# Designing a nanobody against a Neobacillus DUF1828 protein

The target is a DUF1828 domain-containing protein from Neobacillus: MKLKYQYDKEILTISEKQSESDIEITILFRNEESAKHLEAIRIFFDENDIYTDAIFNTYTDNSHQVIVRKDYYIDFILQLFKQTLLKSITWE

The starting nanobody, numbered sequentially along its chain: QVQLVETGGGLVQPGGSLRLSCTASGFLVRRYHLTWYRQAPGKQRELVAVIIRPDDGTNYTDSVRGRFTISRDNTKNMVYLQMNSLKPEDTAVYYCNVSSGDSWGQGTQVTVSS

Here is the predicted structure of the unmutated complex.
Amino acid sequence: MKLKYQYDKEILTISEKQSESDIEITILFRNEESAKHLEAIRIFFDENDIYTDAIFNTYTDNSHQVIVRKDYYIDFILQLFKQTLLKSITWE
Amino acid sequence: QVQLVETGGGLVQPGGSLRLSCTASGFLVRRYHLTWYRQAPGKQRELVAVIIRPDDGTNYTDSVRGRFTISRDNTKNMVYLQMNSLKPEDTAVYYCNVSSGDSWGQGTQVTVSS
Repeated sequence: MKLKYQYDKEILTISEKQSESDIEITILFRNEESAKHLEAIRIFFDENDIYTDAIFNTYTDNSHQVIVRKDYYIDFILQLFKQTLLKSITWE
Repeated sequence: QVQLVETGGGLVQPGGSLRLSCTASGFLVRRYHLTWYRQAPGKQRELVAVIIRPDDGTNYTDSVRGRFTISRDNTKNMVYLQMNSLKPEDTAVYYCNVSSGDSWGQGTQVTVSS
């Protein structure tokens, strides 16, 4: 089965790129209030001794890059859901 | 090895309540984000609820918000889903999971019918 998720494209867009050990997630927010939820997720990952090697970058075009190990990917997606940035998560 | 056993399903009338339980072995529930999913016939397995370590923050899919409550008991290594005000649309097999997606129990059938 493969994880899928849905979100409101009027609030954000999400794209993913896989490598051998990591998943790069790019998020573009359409408003500043929604971007605060990603900062909360960054703090969660930074202040936790279990989630090592997570990278959160903000670029000048307001795109946000998140790089996580594959074994933390689902935890990151669940954090997006917890922060109300996703409408739904399913497995196919 | 990770194992998850769901129990507590059954046949219930609309407006009724059920409490689902998930017994976890092979890992400590306190160390992970925990979830409940459900799958109706012919549909994808959809996330219903999440509880986030360590602060036990929760969220729910919109169709169950205010009616369902996820919780855990770290001492018993168990996860629960309290389901109130049940509707026919809640009819599904319910699964708990430990965020991995690669180890699923058999699930427990919930049927809401008059």

All structures and outcomes here are computed predictions, judged at the binding interface, rather than measurements.

Design 1. Problem: The binder's Val50 rests against target Leu78 and Phe81, while its Ser100 grazes target Ile74 and Trp91. Hypothetically, would V50Y with S100R make binding worse or better? Solution: Far worse, in the prediction. No reliable binding pose emerges. Tyrosine may crowd a snug hydrophobic contact, but neither replacement can be blamed separately.

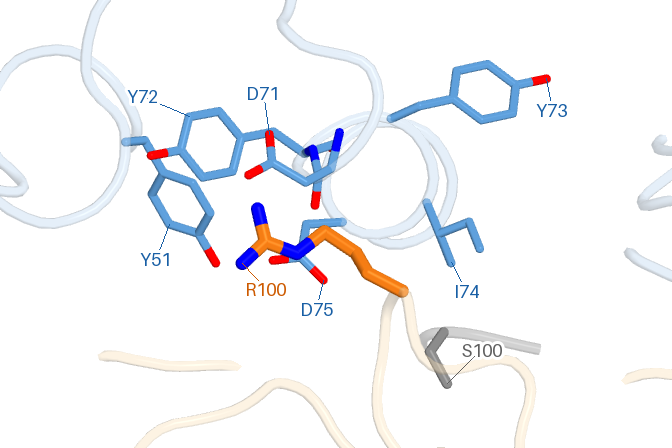
S100R near target Ile74 and Asp75, overlaid on the earlier pose, with the old side chain gray, the new one orange and target residues blue. Dashes in these pictures mark polar contacts in a single prediction; the text follows the consensus of the predictions, so the two can differ.

Design 2. Problem: Binder Arg53, in CDR2, hydrogen-bonds to target Asn48. R53P would impair recognition of the target: true? Solution: True, predicted recognition is severely impaired. The nanobody cannot be placed with confidence. Proline cannot donate that hydrogen bond, and next to binder Pro54 it may constrain the loop awkwardly.

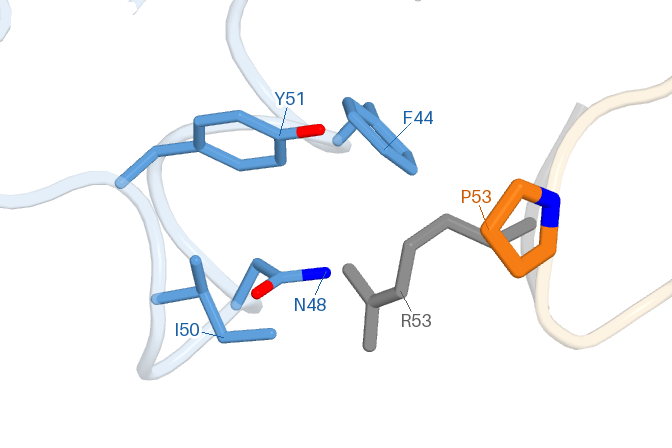
R53P overlaid on the earlier pose, near target Phe44 and Asn48.

Design 3. Problem: Binder Thr58 brushes target Lys82, and binder Ser100 skims target Ile74 and Trp91. Does T58V with S100R compromise binding? Solution: Yes, modelled binding is badly compromised. No convincing complex forms, and such faint original contacts do not explain why.

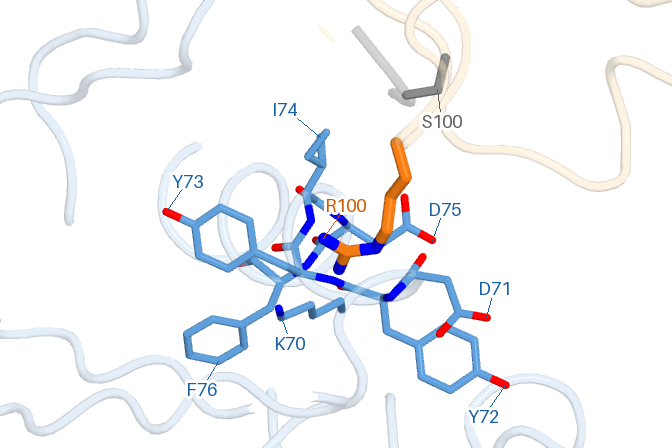
S100R overlaid on the earlier pose, near target Asp71, Ile74 and Asp75.

Design 4. Problem: Binder Asp102, in CDR3, makes no lasting contact with the target. Is the D102S variant a stronger or weaker binder than the running best? Solution: Much weaker, by prediction. Its placement becomes uncertain. Contacts offer no explanation, though aspartate might support the loop's shape.

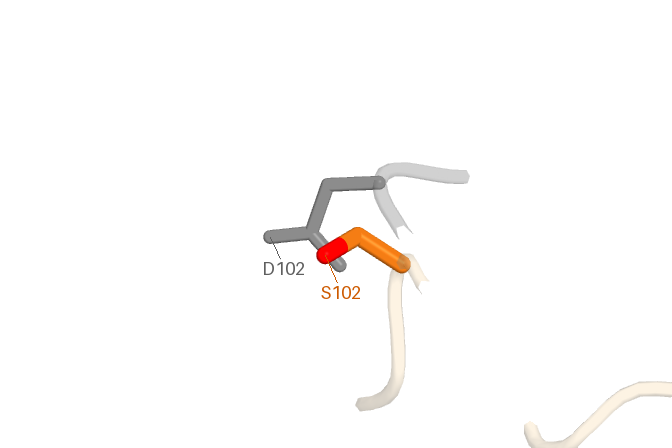
D102S, with no target residue close enough to draw.

Design 5. Problem: Binder His33, in CDR1, lies against target Phe44, Asp75 and Leu78. After H33N, does the nanobody bind more or less avidly? Solution: Far less avidly, the prediction suggests. No dependable pose remains. Asparagine is probably too small and polar to cover this largely hydrophobic patch as a ring does.

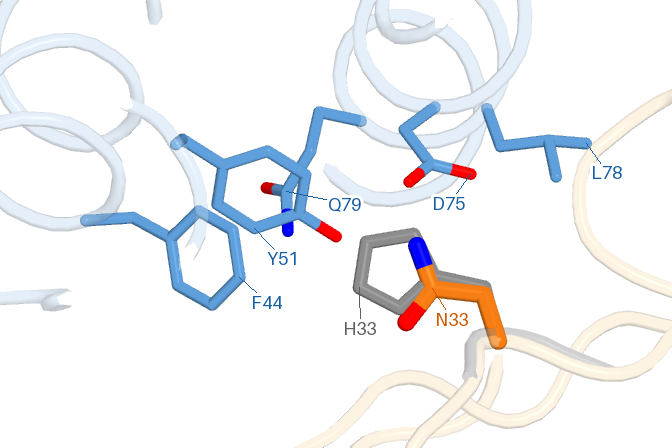
H33N overlaid on the earlier pose, near target Phe44, Asp75 and Leu78.

Design 6. Problem: Binder Ser99, in CDR3, hydrogen-bonds to target Asp75. Is S99G something you would regret ordering? Solution: Probably, as predicted binding gets much worse. The nanobody finds no settled position. Glycine removes the side chain entirely and may leave the loop too flexible.

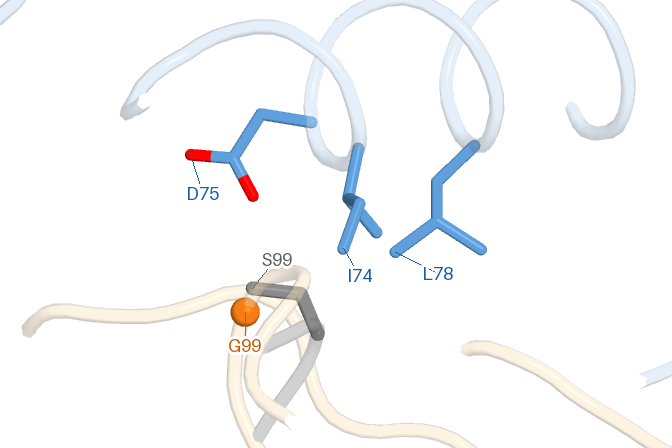
S99G overlaid on the earlier pose, near target Ile74, Asp75 and Leu78.

Design 7. Problem: Binder Asn59 hydrogen-bonds to the backbone of target Phe81 and presses against Phe81 and Lys82. Would N59D make binding worse or better? Solution: Far worse, as computed. No trustworthy pose is found. Aspartate is similar in size but cannot donate a hydrogen bond, which a backbone carbonyl here probably requires.

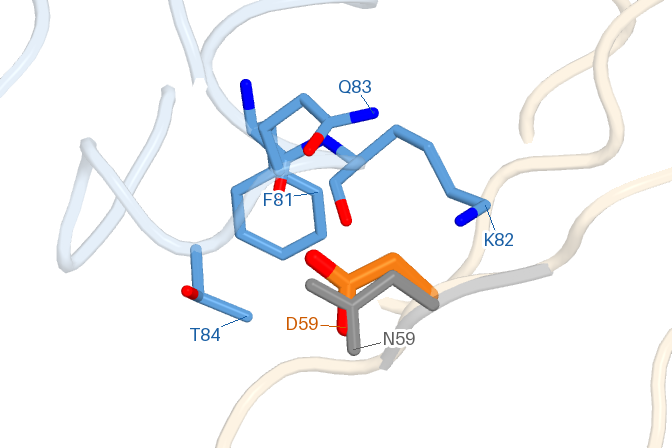
N59D overlaid on the earlier pose, near target Phe81 and Lys82.

Design 8. Problem: S99D replaces the binder serine that hydrogen-bonds to target Asp75. This would impair recognition: true? Solution: Not true, predicted recognition stays about steady. Asp99 loses the bond and sits near the like-charged Asp75, so that bond appears dispensable, and the trouble with glycine may lie in loop shape. The starting design remains the running best.

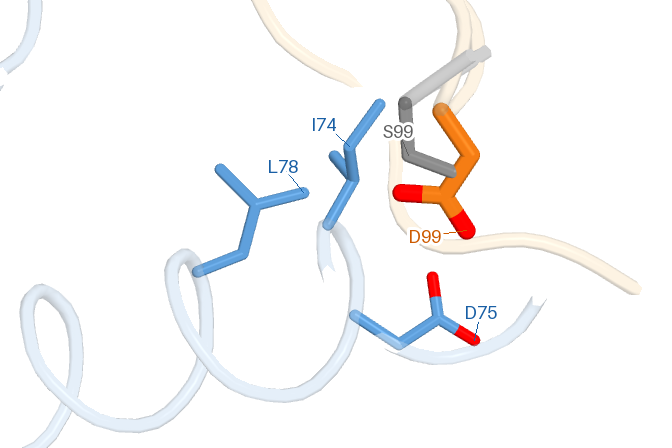
S99D beside target Ile74, Asp75 and Leu78.

Design 9. Problem: Binder Ser99 bonds to target Asp75, while binder Ser100 just reaches target Ile74 and Trp91. Does S99Q with S100R compromise binding? Solution: Yes, expected binding suffers greatly. The complex has no clear arrangement. Two longer side chains may overcrowd this edge of CDR3, although their effects cannot be separated.

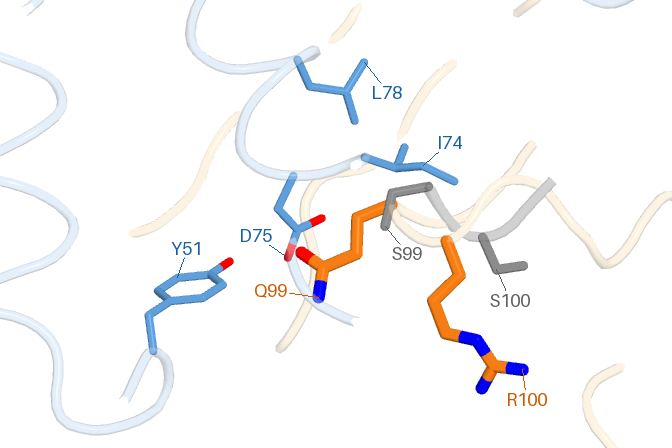
S99Q and S100R overlaid on the earlier pose, near target Ile74 and Asp75.

Design 10. Problem: Binder Asn59 engages target Phe81 and Lys82, and binder Ser100 grazes target Ile74 and Trp91. Is the variant with N59G and S100I stronger or weaker than the running best? Solution: Weaker, by prediction. Ile100 now leans on target Ile74 and binder Thr61 on target Phe81, but Gly59 hardly reaches its former partners. Binder His33, Arg45 and Arg53 lose contact with target Phe44, Met1 and Asn48, respectively, suggesting a shifted fit that costs more than it gains.

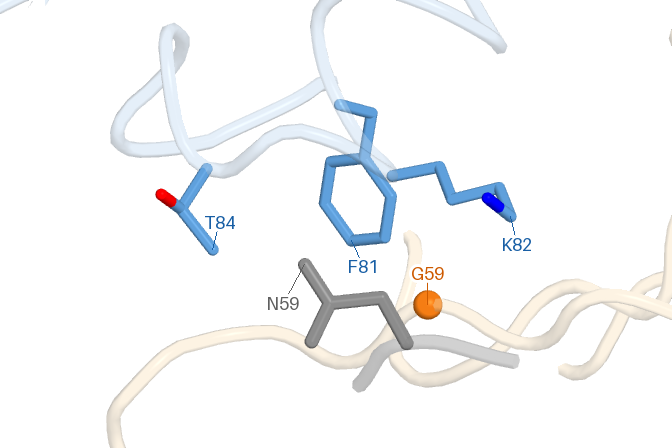
N59G beside target Phe81, Lys82 and Thr84.

Design 11. Problem: Binder Gly57, in CDR2, lightly touches target Lys82. After G57I, does the nanobody bind more or less avidly? Solution: Far less avidly, according to the model. Its pose is unreliable. The loop may need a backbone turn that glycine adopts easily and branched isoleucine resists.

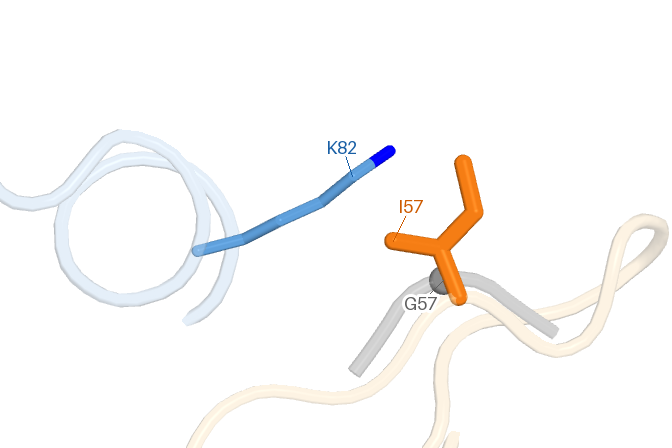
G57I beside target Lys82.

Design 12. Problem: Binder Gly101, in CDR3, only skims target Ile74 and Trp91. Would you regret ordering G101P? Solution: No, it improves predicted binding. Pro101 settles against target Trp91. Its ring suits an aromatic surface and may also steady the loop. G101P is carried forward in the new running best.

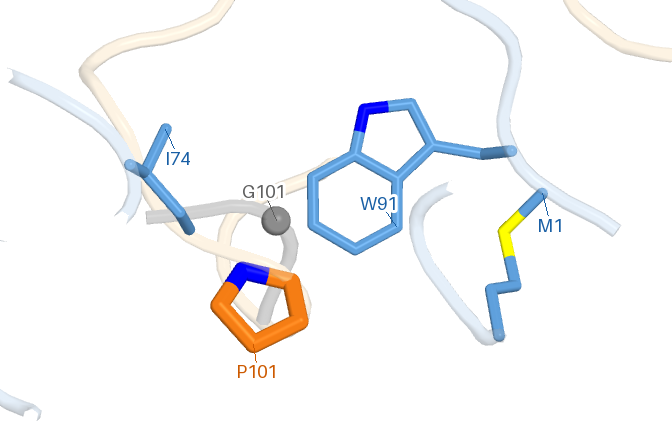
G101P beside target Met1, Ile74 and Trp91.

Design 13. Problem: Binder Thr35 contacts target Leu78, while binder Ser99 now touches target Ile74 as well as bonding to Asp75. Would T35L with S99D make binding worse or better? Solution: Far worse, in the prediction. No credible pose survives. Since S99D alone is tolerated in the starting design, crowding by the larger Leu35 is the likelier cause, though it is not tested alone.

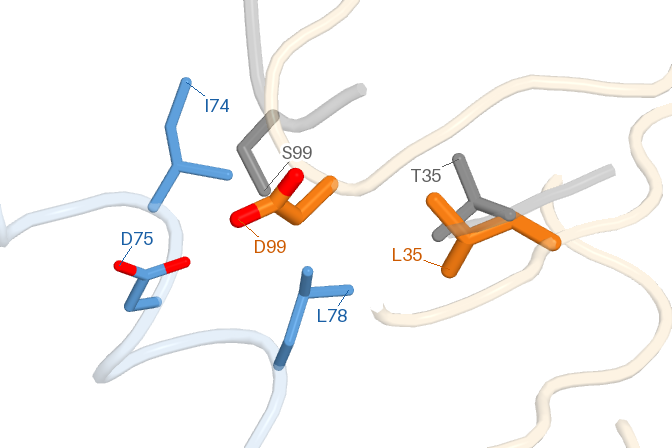
S99D and T35L near target Ile74, Asp75 and Leu78.

Design 14. Problem: Binder Gly57 still has only a glancing contact with target Lys82. G57W would impair recognition: true? Solution: True, modelled recognition falls sharply. Trp57 lies against Lys82, but binder Asn59 loses its own contact with that lysine. Together with G57I, this suggests that the position needs glycine's small size or flexibility.

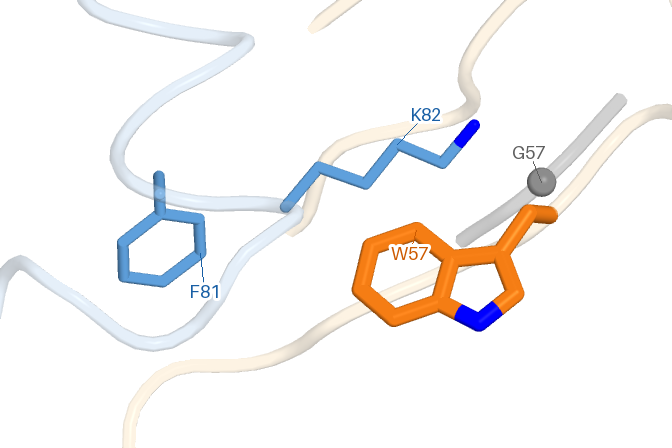
G57W beside target Phe81 and Lys82.

Design 15. Problem: In the running best, binder His33 touches target Phe44, Asp75 and Leu78 and hydrogen-bonds to target Gln79. Does H33F compromise binding? Solution: It does not, and predicted binding strengthens. Phe33 gives up the hydrogen bond but fits against all four residues. A larger, nonpolar ring probably suits Phe44 and Leu78, consistent with asparagine's poor showing. H33F joins G101P in the running best.

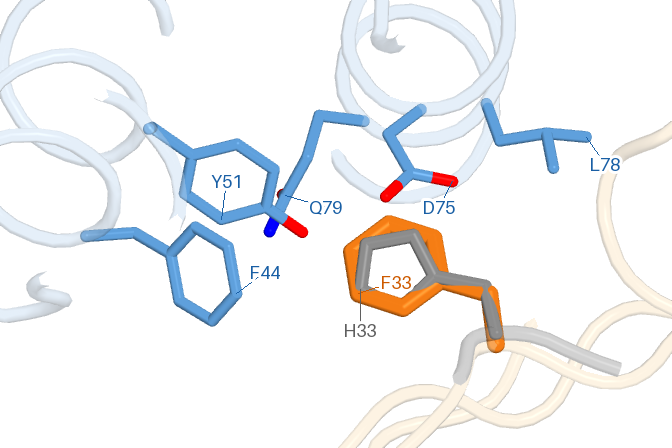
H33F among target Phe44, Asp75, Leu78 and Gln79.

Design 16. Problem: Binder Ser99 contacts target Ile74 and bonds to Asp75, while binder Ser100 brushes Ile74. Is the variant with S99H and S100R stronger or weaker than the running best? Solution: Weaker, as computed. His99 keeps only the Ile74 contact, and Arg100 finds no steady partner. S99D tolerates losing the same bond, so added bulk or positive charge may matter more.

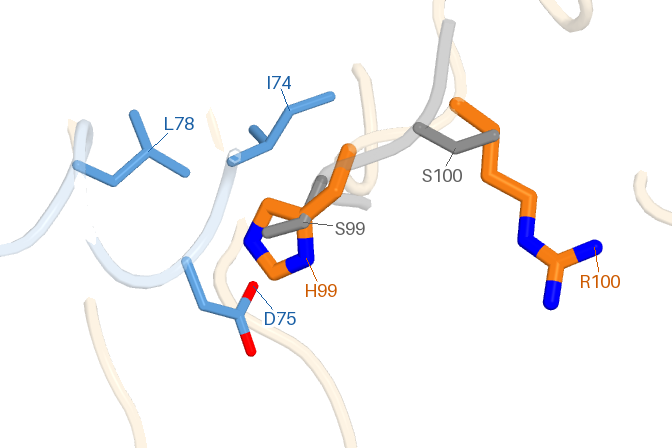
S99H and S100R near target Ile74, Asp75 and Leu78.

Design 17. Problem: Binder Arg53 hydrogen-bonds to target Asn48, while binder Pro54 has no consistent target contact. After R53P with P54L, does the nanobody bind more or less avidly? Solution: More avidly, the prediction suggests. Pro53 rests on target Phe44, and Leu54 grazes target Asn48. Unlike design 2, this design avoids consecutive prolines, which may let the loop reach Phe44. However, binder Phe33 and Pro101 are also present now, so the difference cannot be credited to P54L alone. Both replacements are kept.

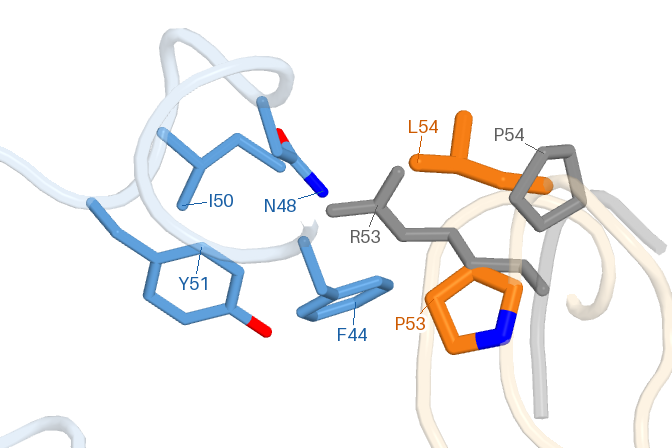
R53P and P54L near target Phe44 and Asn48.

The overall best design carries H33F, R53P, P54L and G101P, has a confidently modelled interface, and is predicted to bind far better than the start: QVQLVETGGGLVQPGGSLRLSCTASGFLVRRYFLTWYRQAPGKQRELVAVIIPLDDGTNYTDSVRGRFTISRDNTKNMVYLQMNSLKPEDTAVYYCNVSSPDSWGQGTQVTVSS

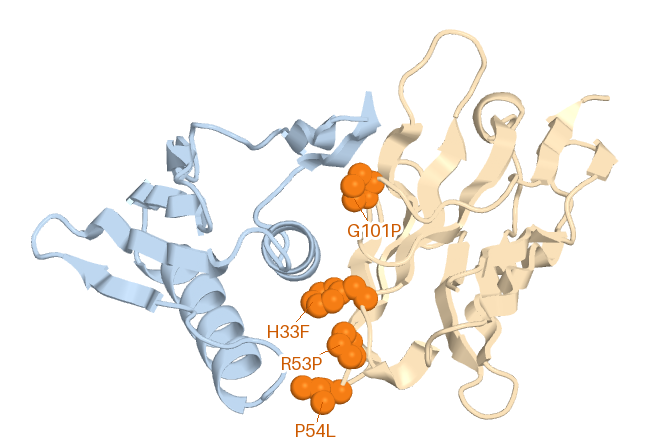
The final complex, with the target pale blue, the binder pale orange and side chains that differ from the start as orange spheres.

The predictions favor nonpolar rings against this target's hydrophobic surfaces: binder Phe33 on target Phe44 and Leu78, binder Pro101 on target Trp91, and binder Pro53, accompanied by Leu54, on target Phe44. Around the target helix bearing Leu78, Phe81 and Lys82, they favor keeping the binder's compact Thr35 and Val50, its aliphatic Ile52 and the neutral amide of Asn59. Binder position 99 accepts serine or, in the starting design, aspartate.

The nanobody's framework carries the rest of the modelled interface, although no replacement tests it. Binder Tyr37 and Trp104 meet target Trp91, binder Gln44 hydrogen-bonds to target Thr90 and Glu92, and the backbones of binder Arg45 and Leu47 pair with those of target Trp91 and Ile89.

In the binder, the predictions disfavor asparagine at 33, bulk at 57, aspartate at 59, glycine at 99 and serine at 102, as well as R53P alone in the starting design. Larger residues at 35 and 50 and arginine at 100 also look unpromising, though each is tried only alongside another replacement.